# Substitutions in a minibinder against an Alosa alosa Ly6/PLAUR domain protein

A tryptophan stands out among the strands of this binding site, which also takes in several loops and part of a helix. It belongs to the target, phospholipase A2 inhibitor and Ly6/PLAUR domain-containing protein-like isoform X1 from Alosa alosa.

Target sequence: MELRMRFVLAMTLISKGLALSCYANQGKPSLGEVKECSKDMVCITQTTGLYFVDNPNSEHVWRDCGPKIVSCVPWSWSNGMRTVTGNTSCCETELCNNKNDSLPAKIPLGDPNGRKCYTCVEKGCTSQMECFADQTHCLTVDNQKGCATESACNLLSAQSFAKMSCCNSTDLCNSVNDITQNLLPLILMSLGLISYLF

The starting minibinder, 76 residues long: DEDDDEREERLRRQARKAVPIMSQLVGVDDDEEEREEAVEALVEFAKRKNVELNPVQVAGFAFALEDELERVRRRR

Backbone model:
């Protein structure tokens, strides 16, 4: 009995050294409970905020185990009417997601940054918006379009979720999702040129 | 190997983790009935789109998921 208890304690300590433990708050405004993570997970704190032009912010702090992601940094994107911002912090030591100090920066007002993107404030998603701060990419997520930081693009693309695309090749690069619509004018011009010369 | 019932149960577990994040961002009330409505809406979205509900990414998809919640509420 005594030897079995010492063996169990040793195996428990070895398991803690091999398995990372994190706080998991299940959306509550507290650190939450201690949770042992699956293999290859890290501790995550994600602080998010939603902005309206005339409304106050809402903030949420989420803590859990999560997969390693390529972008544990501040991120944001704007759909032409509202902006969601976040700060996804990752750490790999025992119970390291114990802080509340990573609030996302609000998008500063001021001059546009020079990027323009489509938005879906009007039917057909043909409205345009100017981007601000470090939102240098154009994003499409399902039926929504707007301006996004590169980090938001990386976060959203880290796992397959819904129809999502991100680009910064040109202004307004987040056009309609149907590739045939994007190619149709070029095909028609080519056919027109062939018909004219033939 | 996962059948439809097993996948739906997994999606429900994912959705329950995602709802607290959504409730603060898109205005799901704190009562149990609205939380379960939101869980069902997220599961239906994930099934229809054949996607997973990753709690880390859910805040980034807030606007698309809000649209889905509205669609479900209009059908009821």

That tryptophan is the target's W77. All structures and effects here are computed by a structure prediction model, and none was measured in a lab. Each mutant is made from, and compared with, the best design so far, called the parent sequence.

## L53->M

Binder L53 lies in the loop before helix 3 and has no lasting contact with the target. What happens with methionine there?

Computed binding goes down, and leucine stays. M53 makes no stable contact either, so the interface offers no explanation.

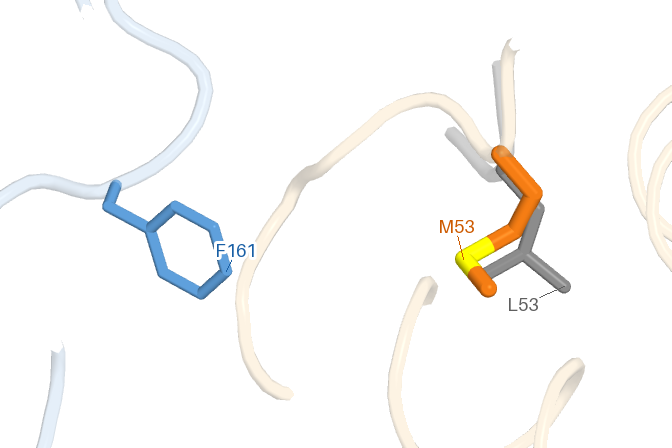
L53->M near target F161, with the old side chain in gray, the new one in orange and the target in blue. In every panel, a dashed line is a polar contact in that particular model; the discussion ignores those that don't recur across predictions.

## L53->D

What if the same binder leucine, still clear of the target, becomes aspartate?

The predicted loss is large, and leucine is retained. The mutant cannot be placed reliably on the target. Since methionine also falls short, leucine may support the loop's shape, a job for which a charged side chain would be especially ill suited.

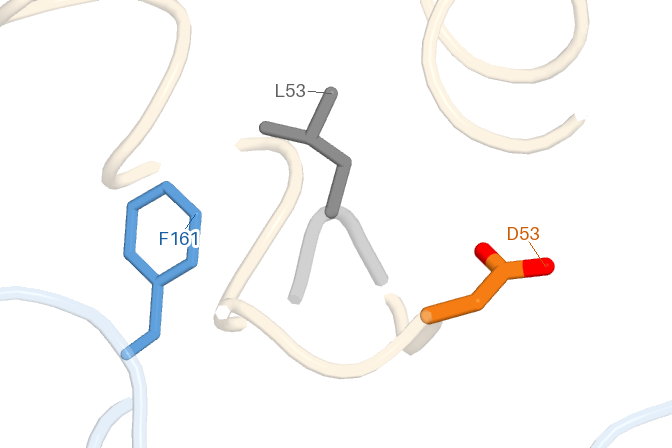
L53->D laid onto the parent sequence's pose, near target F161.

## A64->P

In binder helix 3, A64 grazes target V141, D142 and Q144. How does proline compare?

It is predicted to boost binding and joins the parent sequence. P64 rests firmly against those same residues, and binder R48 gains a salt bridge to target D142. Proline often disrupts helices, but here its ring probably fills space that alanine leaves open.

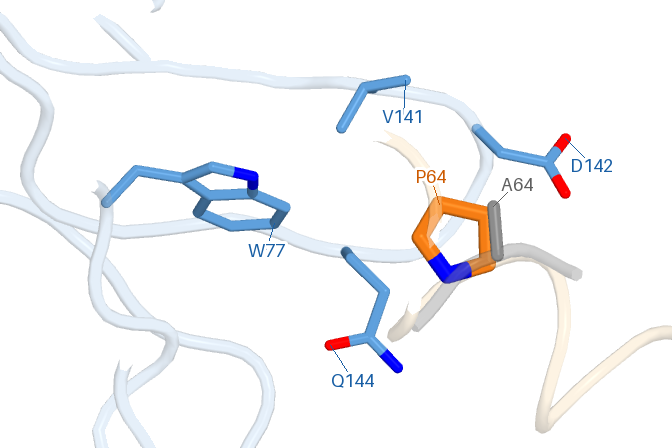
A64->P with target W77, V141, D142 and Q144.

## F63->V

Binder F63, also in helix 3, nestles among target L50, W77, N79, R82, T83, V84 and Q144. What does valine do in its place?

This mutant is predicted to bind far more weakly and is dropped. No dependable arrangement of the complex emerges. Valine is probably too short to fill the pocket that the aromatic ring occupies.

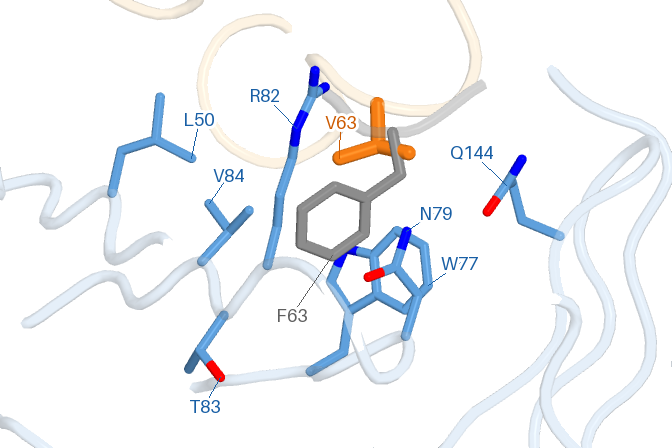
F63->V with target L50, W77, N79, R82, T83, V84 and Q144.

## E66->Q

E66 in binder helix 3 forms a salt bridge with target R82. What follows from a change to glutamine?

The substitution is expected to reduce affinity, so glutamate remains. Q66 hydrogen-bonds to R82, and the bridge from binder R48 to target D142 disappears. Glutamine is close to glutamate in size, which suggests that the charge matters.

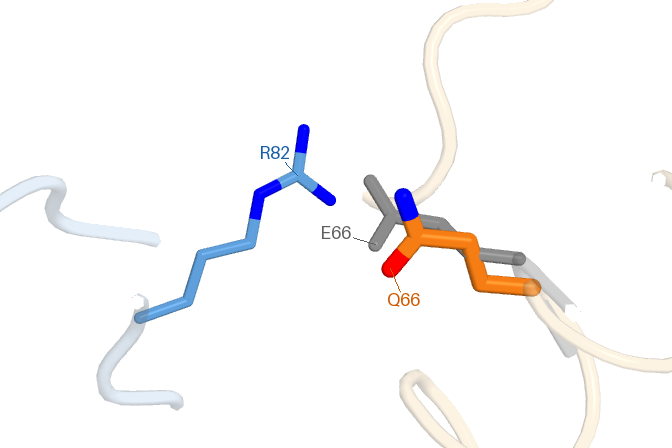
E66->Q beside target R82.

## V51->Y

Binder loop residue V51 only brushes target Q159 and S160. How does tyrosine fare there?

Computed binding is about the same, and valine stays. Y51 lies against target F161 and A162 and hydrogen-bonds to the backbone of A162 and K163, while binder F61 also reaches A162. The contacts do not explain why these additions bring no benefit.

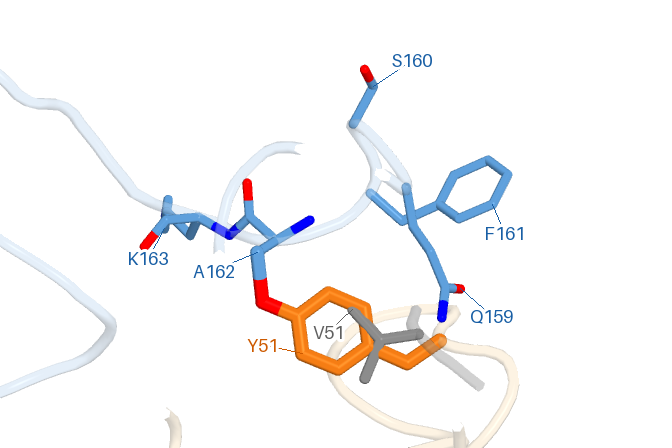
V51->Y with target Q159, S160, F161, A162 and K163.

## G60->P/F61->V/F63->Y

In binder helix 3, the G60 backbone hydrogen-bonds to target W77, F61 leans on target V141 and L156, and F63 fills the pocket beside W77. What if they become proline, valine and tyrosine?

Computed binding goes down sharply, and the parent sequence stands. The binder's placement becomes uncertain. Proline cannot donate a backbone hydrogen bond, valine offers less surface and tyrosine adds a polar group; any of these could contribute.

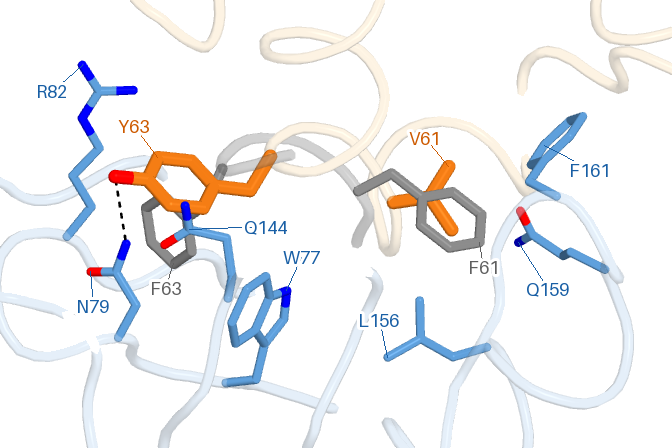
F63->Y and F61->V with target W77, N79, R82, Q144, L156, Q159 and F161.

## V56->W

V56, in the binder loop, touches target Q46 and hydrogen-bonds to it through the backbone. What is the effect of tryptophan?

The result is a predicted gain, and W56 is carried forward. It now contacts target P67 in place of Q46, while binder Q24 stops packing against target H60. The larger ring plausibly covers surface beyond valine's reach.

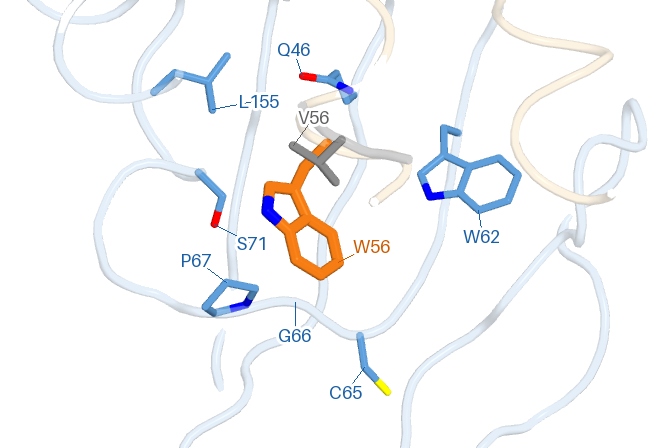
V56->W with target residues including Q46, W62, C65, G66 and P67.

## I21->R/V26->L/Q57->V

In binder helix 1, I21 sits against target H60 and W62, while V26 has no regular partner on the target. Binder loop residue Q57 touches target L155 and Q159, hydrogen-bonding to Q159 and the L155 backbone. What do arginine, leucine and valine do together?

The mutant is predicted to bind more tightly and becomes the parent sequence. R21 keeps the W62 contact, L26 skims target L50, and V57 meets L155 and Q159 without the hydrogen bonds. Binder P20 moves from target G27 to W62, and binder Q24 gains hydrogen bonds with target G27 and H60. Binder P55 and W56 lose contact with target W62 and P67, respectively. Helix 1 may be better seated, or valine may suit the nonpolar L155, but no single substitution can be credited.

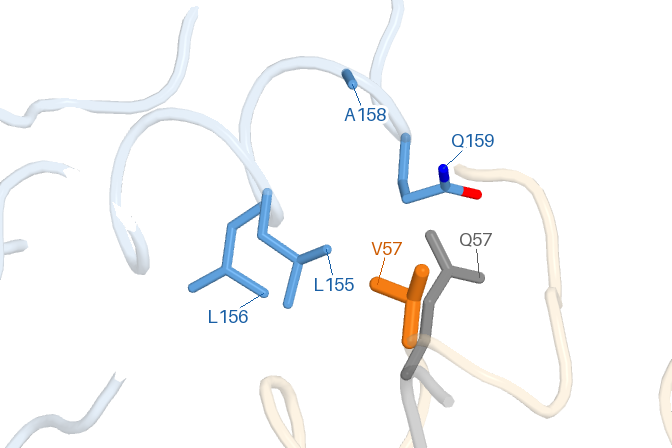
Q57->V with target L155, L156, A158 and Q159.

## G60->F

Binder G60 meets target W77 through a backbone hydrogen bond. What happens when it acquires a phenylalanine side chain?

Predicted affinity hardly moves, and glycine is kept. F60 preserves the bond and settles among target W75, W77, L139, V141, A152, L155 and L156. Binder F61 trades target L156 for M164, and binder N50 and E52 lose their backbone pairing with target F161 and Q159. The new packing may be offset by the loosened loop.

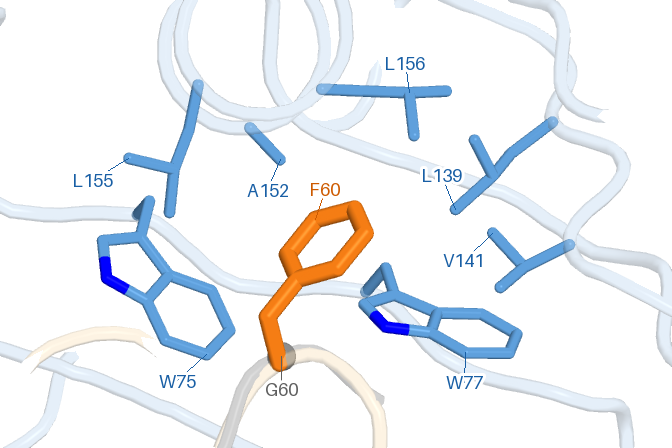
G60->F with target W75, W77, L139, V141, A152, L155 and L156.

## A38->L

A38, in binder helix 2, makes no persistent contact with the target. How does leucine compare?

There is no clear predicted gain or loss, so alanine stays. L38 also remains off the interface, which probably explains the tolerance, although binder L25, V51 and W56 lose interactions with target S58, Q159 and W62, respectively.

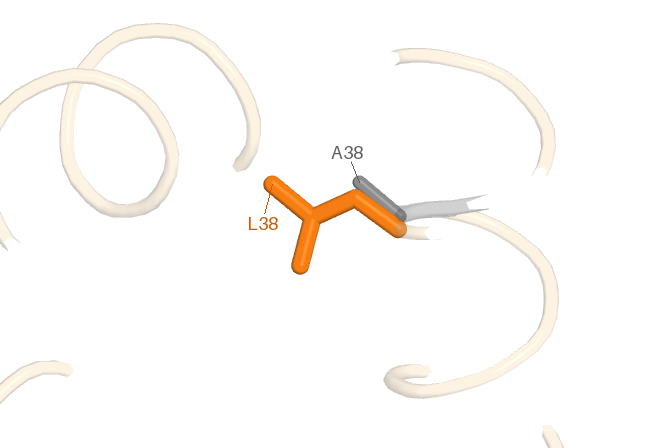
A38->L, with no target residue near enough to draw.

## E32->D/A38->L/G60->F

Binder E32 and A38 lie off the interface in helix 2, and G60 bonds to target W77. What comes of combining aspartate, leucine and phenylalanine at these positions?

Computed binding stays roughly level, and none is adopted. D32 and L38 do not engage the target, while F60 occupies the same hydrophobic patch as before. Binder K49 and F61 reach target M164, but the loop again loses its backbone pairing with target F161 and Q159, suggesting the same trade as with G60->F alone.

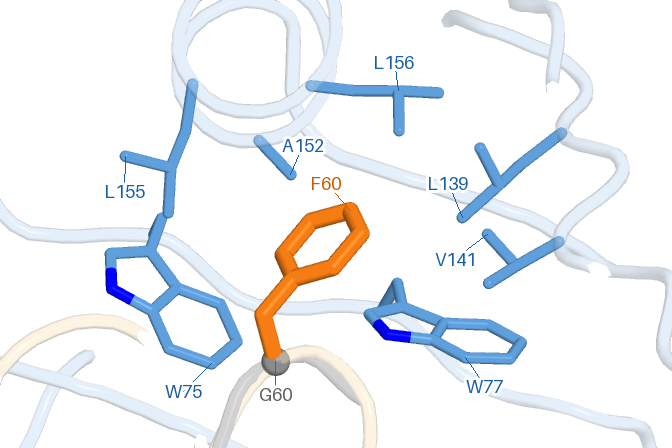
G60->F in the combined mutant, with target W75, W77, L139, V141, A152, L155 and L156.

## F63->Y

Binder F63 occupies the pocket that includes target L50, W77, R82 and V84. What does tyrosine do on its own?

It is predicted to diminish binding, and phenylalanine remains. Y63 keeps most of the packing and hydrogen-bonds to the backbone of target R82, T83 and V84, but binder Q24 loses its hydrogen bonds with target G27, H60 and W62. Burying the hydroxyl may cost more than it returns, or may nudge helix 1 out of position.

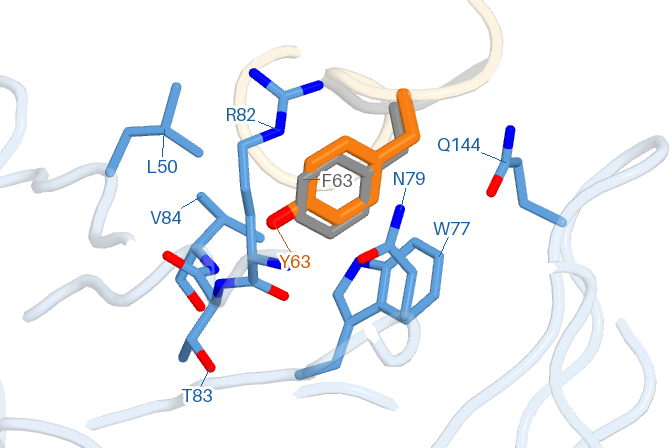
F63->Y with target L50, W77, N79, R82, T83, V84 and Q144.

## W56->Y

In the current parent sequence, W56 lies against target I44, Q46, W62 and D64, with a backbone hydrogen bond to Q46. What if it becomes tyrosine?

The mutant is predicted to bind more weakly and is set aside. Y56 keeps I44 and Q46 but leaves W62 and D64 for target G66, P67, V70 and the C65 backbone. Binder R21 gains a salt bridge to D64, while binder Q24 loses its hold on W62 and its bond to target H60. Poorer coverage of W62 may be responsible.

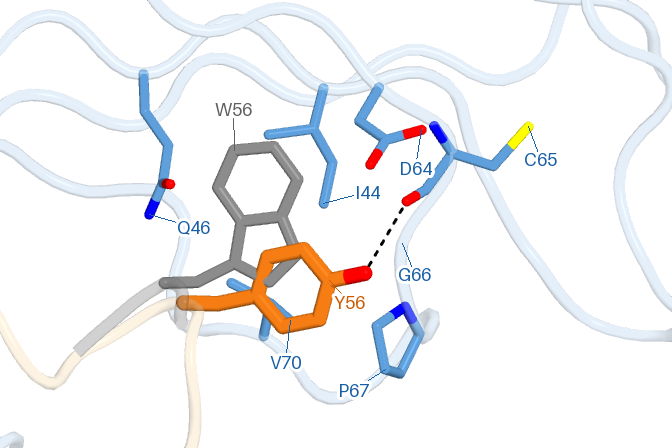
W56->Y with target I44, Q46, D64, C65, G66, P67 and V70.

## W56->I

And what if isoleucine replaces the binder tryptophan that spans target I44, Q46, W62 and D64?

This is a predicted loss too, so W56 stays. I56 retains only I44 and W62. Binder R21 picks up hydrogen bonds to target Q46 and T48, but binder Q24 again parts from W62. Together with the valine and tyrosine results, this suggests that tryptophan's broad ring fits this surface particularly well.

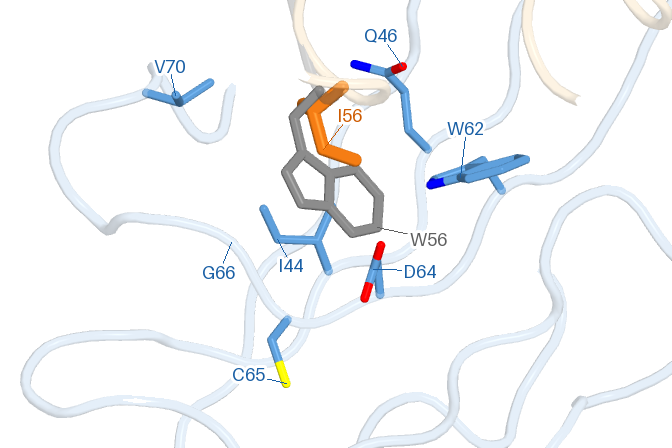
W56->I with target residues including I44, Q46, W62 and D64.

## P55->V/G60->N/E66->G

Binder loop residue P55 lightly touches target Q46, G60 bonds to target W77, and E66 pairs with target R82. How do valine, asparagine and glycine fare in their places?

Computed binding goes down, leaving the parent sequence unchanged. V55 contacts target W62, and N60 adds a hydrogen bond to target Q159, but G66 loses R82 and helix 1 contacts rearrange. The missing salt bridge is a plausible cause given E66->Q, though this mutant does not isolate it.

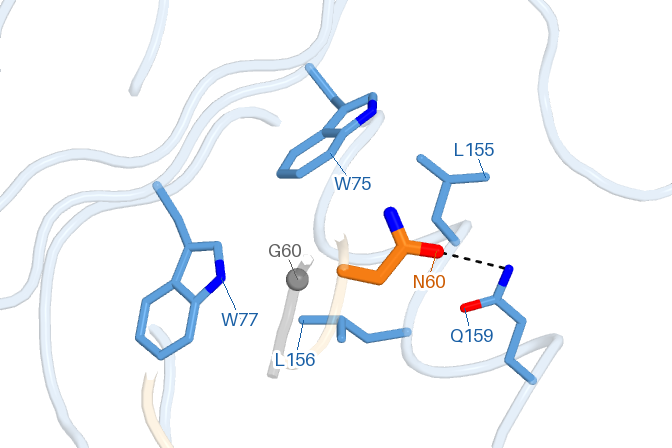
G60->N with target W75, W77, L155, L156 and Q159.

## N50->Q

Binder loop residue N50 rests on target F161 and pairs with it backbone to backbone. What does the longer glutamine change?

Expected affinity is essentially unchanged, and asparagine is retained. Q50 gives up the packing but keeps the hydrogen bond, so the backbone probably matters more here than the side chain.

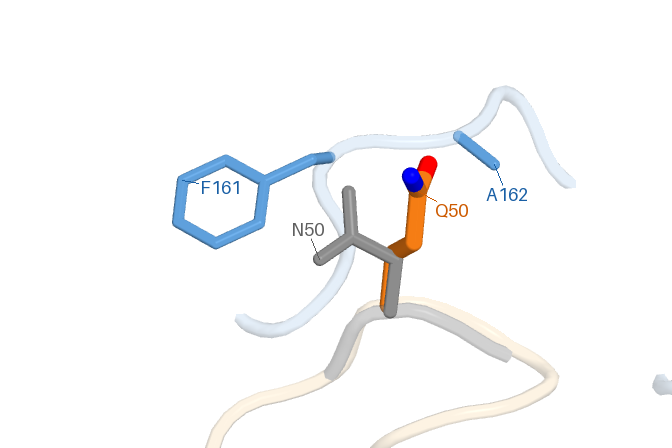
N50->Q with target F161 and A162.

## R21->M/Q24->A/E66->I

Binder R21 touches target W62, Q24 hydrogen-bonds with target G27, H60 and W62, and E66 bridges to target R82. What results from methionine, alanine and isoleucine at these sites?

The combination is expected to reduce affinity greatly and is not kept. The binder shifts on the target: M21 lies against T48, H60 and W62, A24 just reaches S58 and H60, and I66 meets L50 in place of R82. Binder R48 also loses its bridge to target D142. Removing polar anchors from both helix 1 and helix 3 probably lets the binder slip, but their shares cannot be separated.

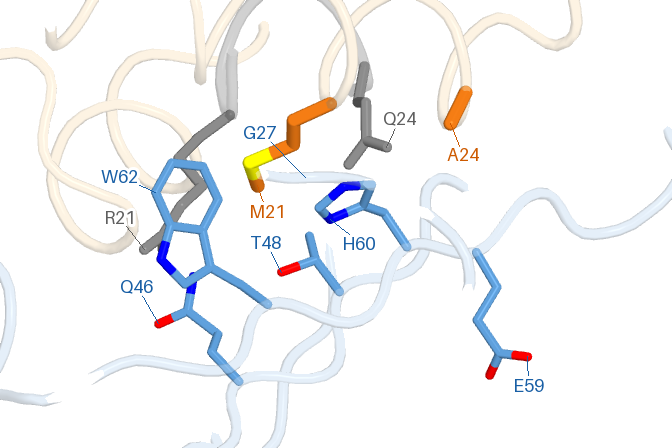
Q24->A and R21->M with target G27, Q46, T48, E59, H60 and W62.

## I21->R/V26->L/V56->W/Q57->V/A64->P

The best design overall carries these substitutions and is predicted to bind far more tightly than the starting design, with a confidently modelled interface.

Final sequence: DEDDDEREERLRRQARKAVPRMSQLLGVDDDEEEREEAVEALVEFAKRKNVELNPWVVAGFAFPLEDELERVRRRR

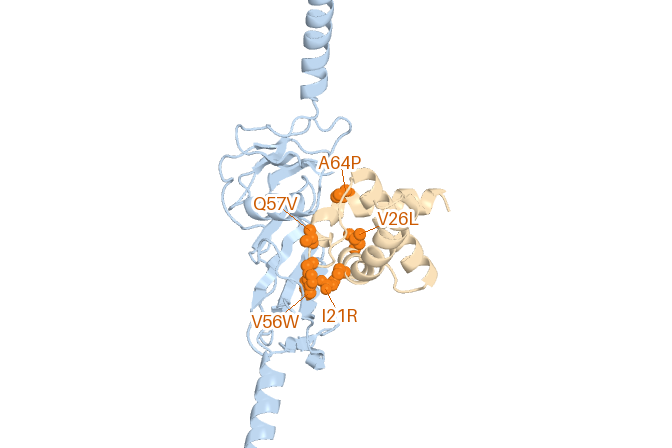
The whole final complex, with the target in pale blue, the binder in pale orange and side chains that differ from the start as orange spheres.

What does this target want from a binder?

In binder helix 3, the predictions favor phenylalanine at 63 for the pocket beside target W77, proline at 64 against target V141, D142 and Q144, and a negative charge at 66 facing target R82. Position 60 accepts glycine or phenylalanine about equally.

In the binder loop, they favor tryptophan at 56, near target I44, Q46 and W62, while positions 50 and 52 pair with the target through their backbones. R21, L26 and V57 are supported only as a group. The hydrogen bonds of binder Q24 around target H60 and W62 look worth preserving, although that position is never changed alone.

The predictions argue against shrinking F63 or giving it a hydroxyl, putting smaller residues at 56, neutralizing E66, and replacing L53 with methionine or aspartate, even though it sits off the interface. Extra contacts alone are a poor guide, since Y51 and F60 both add them without raising computed binding.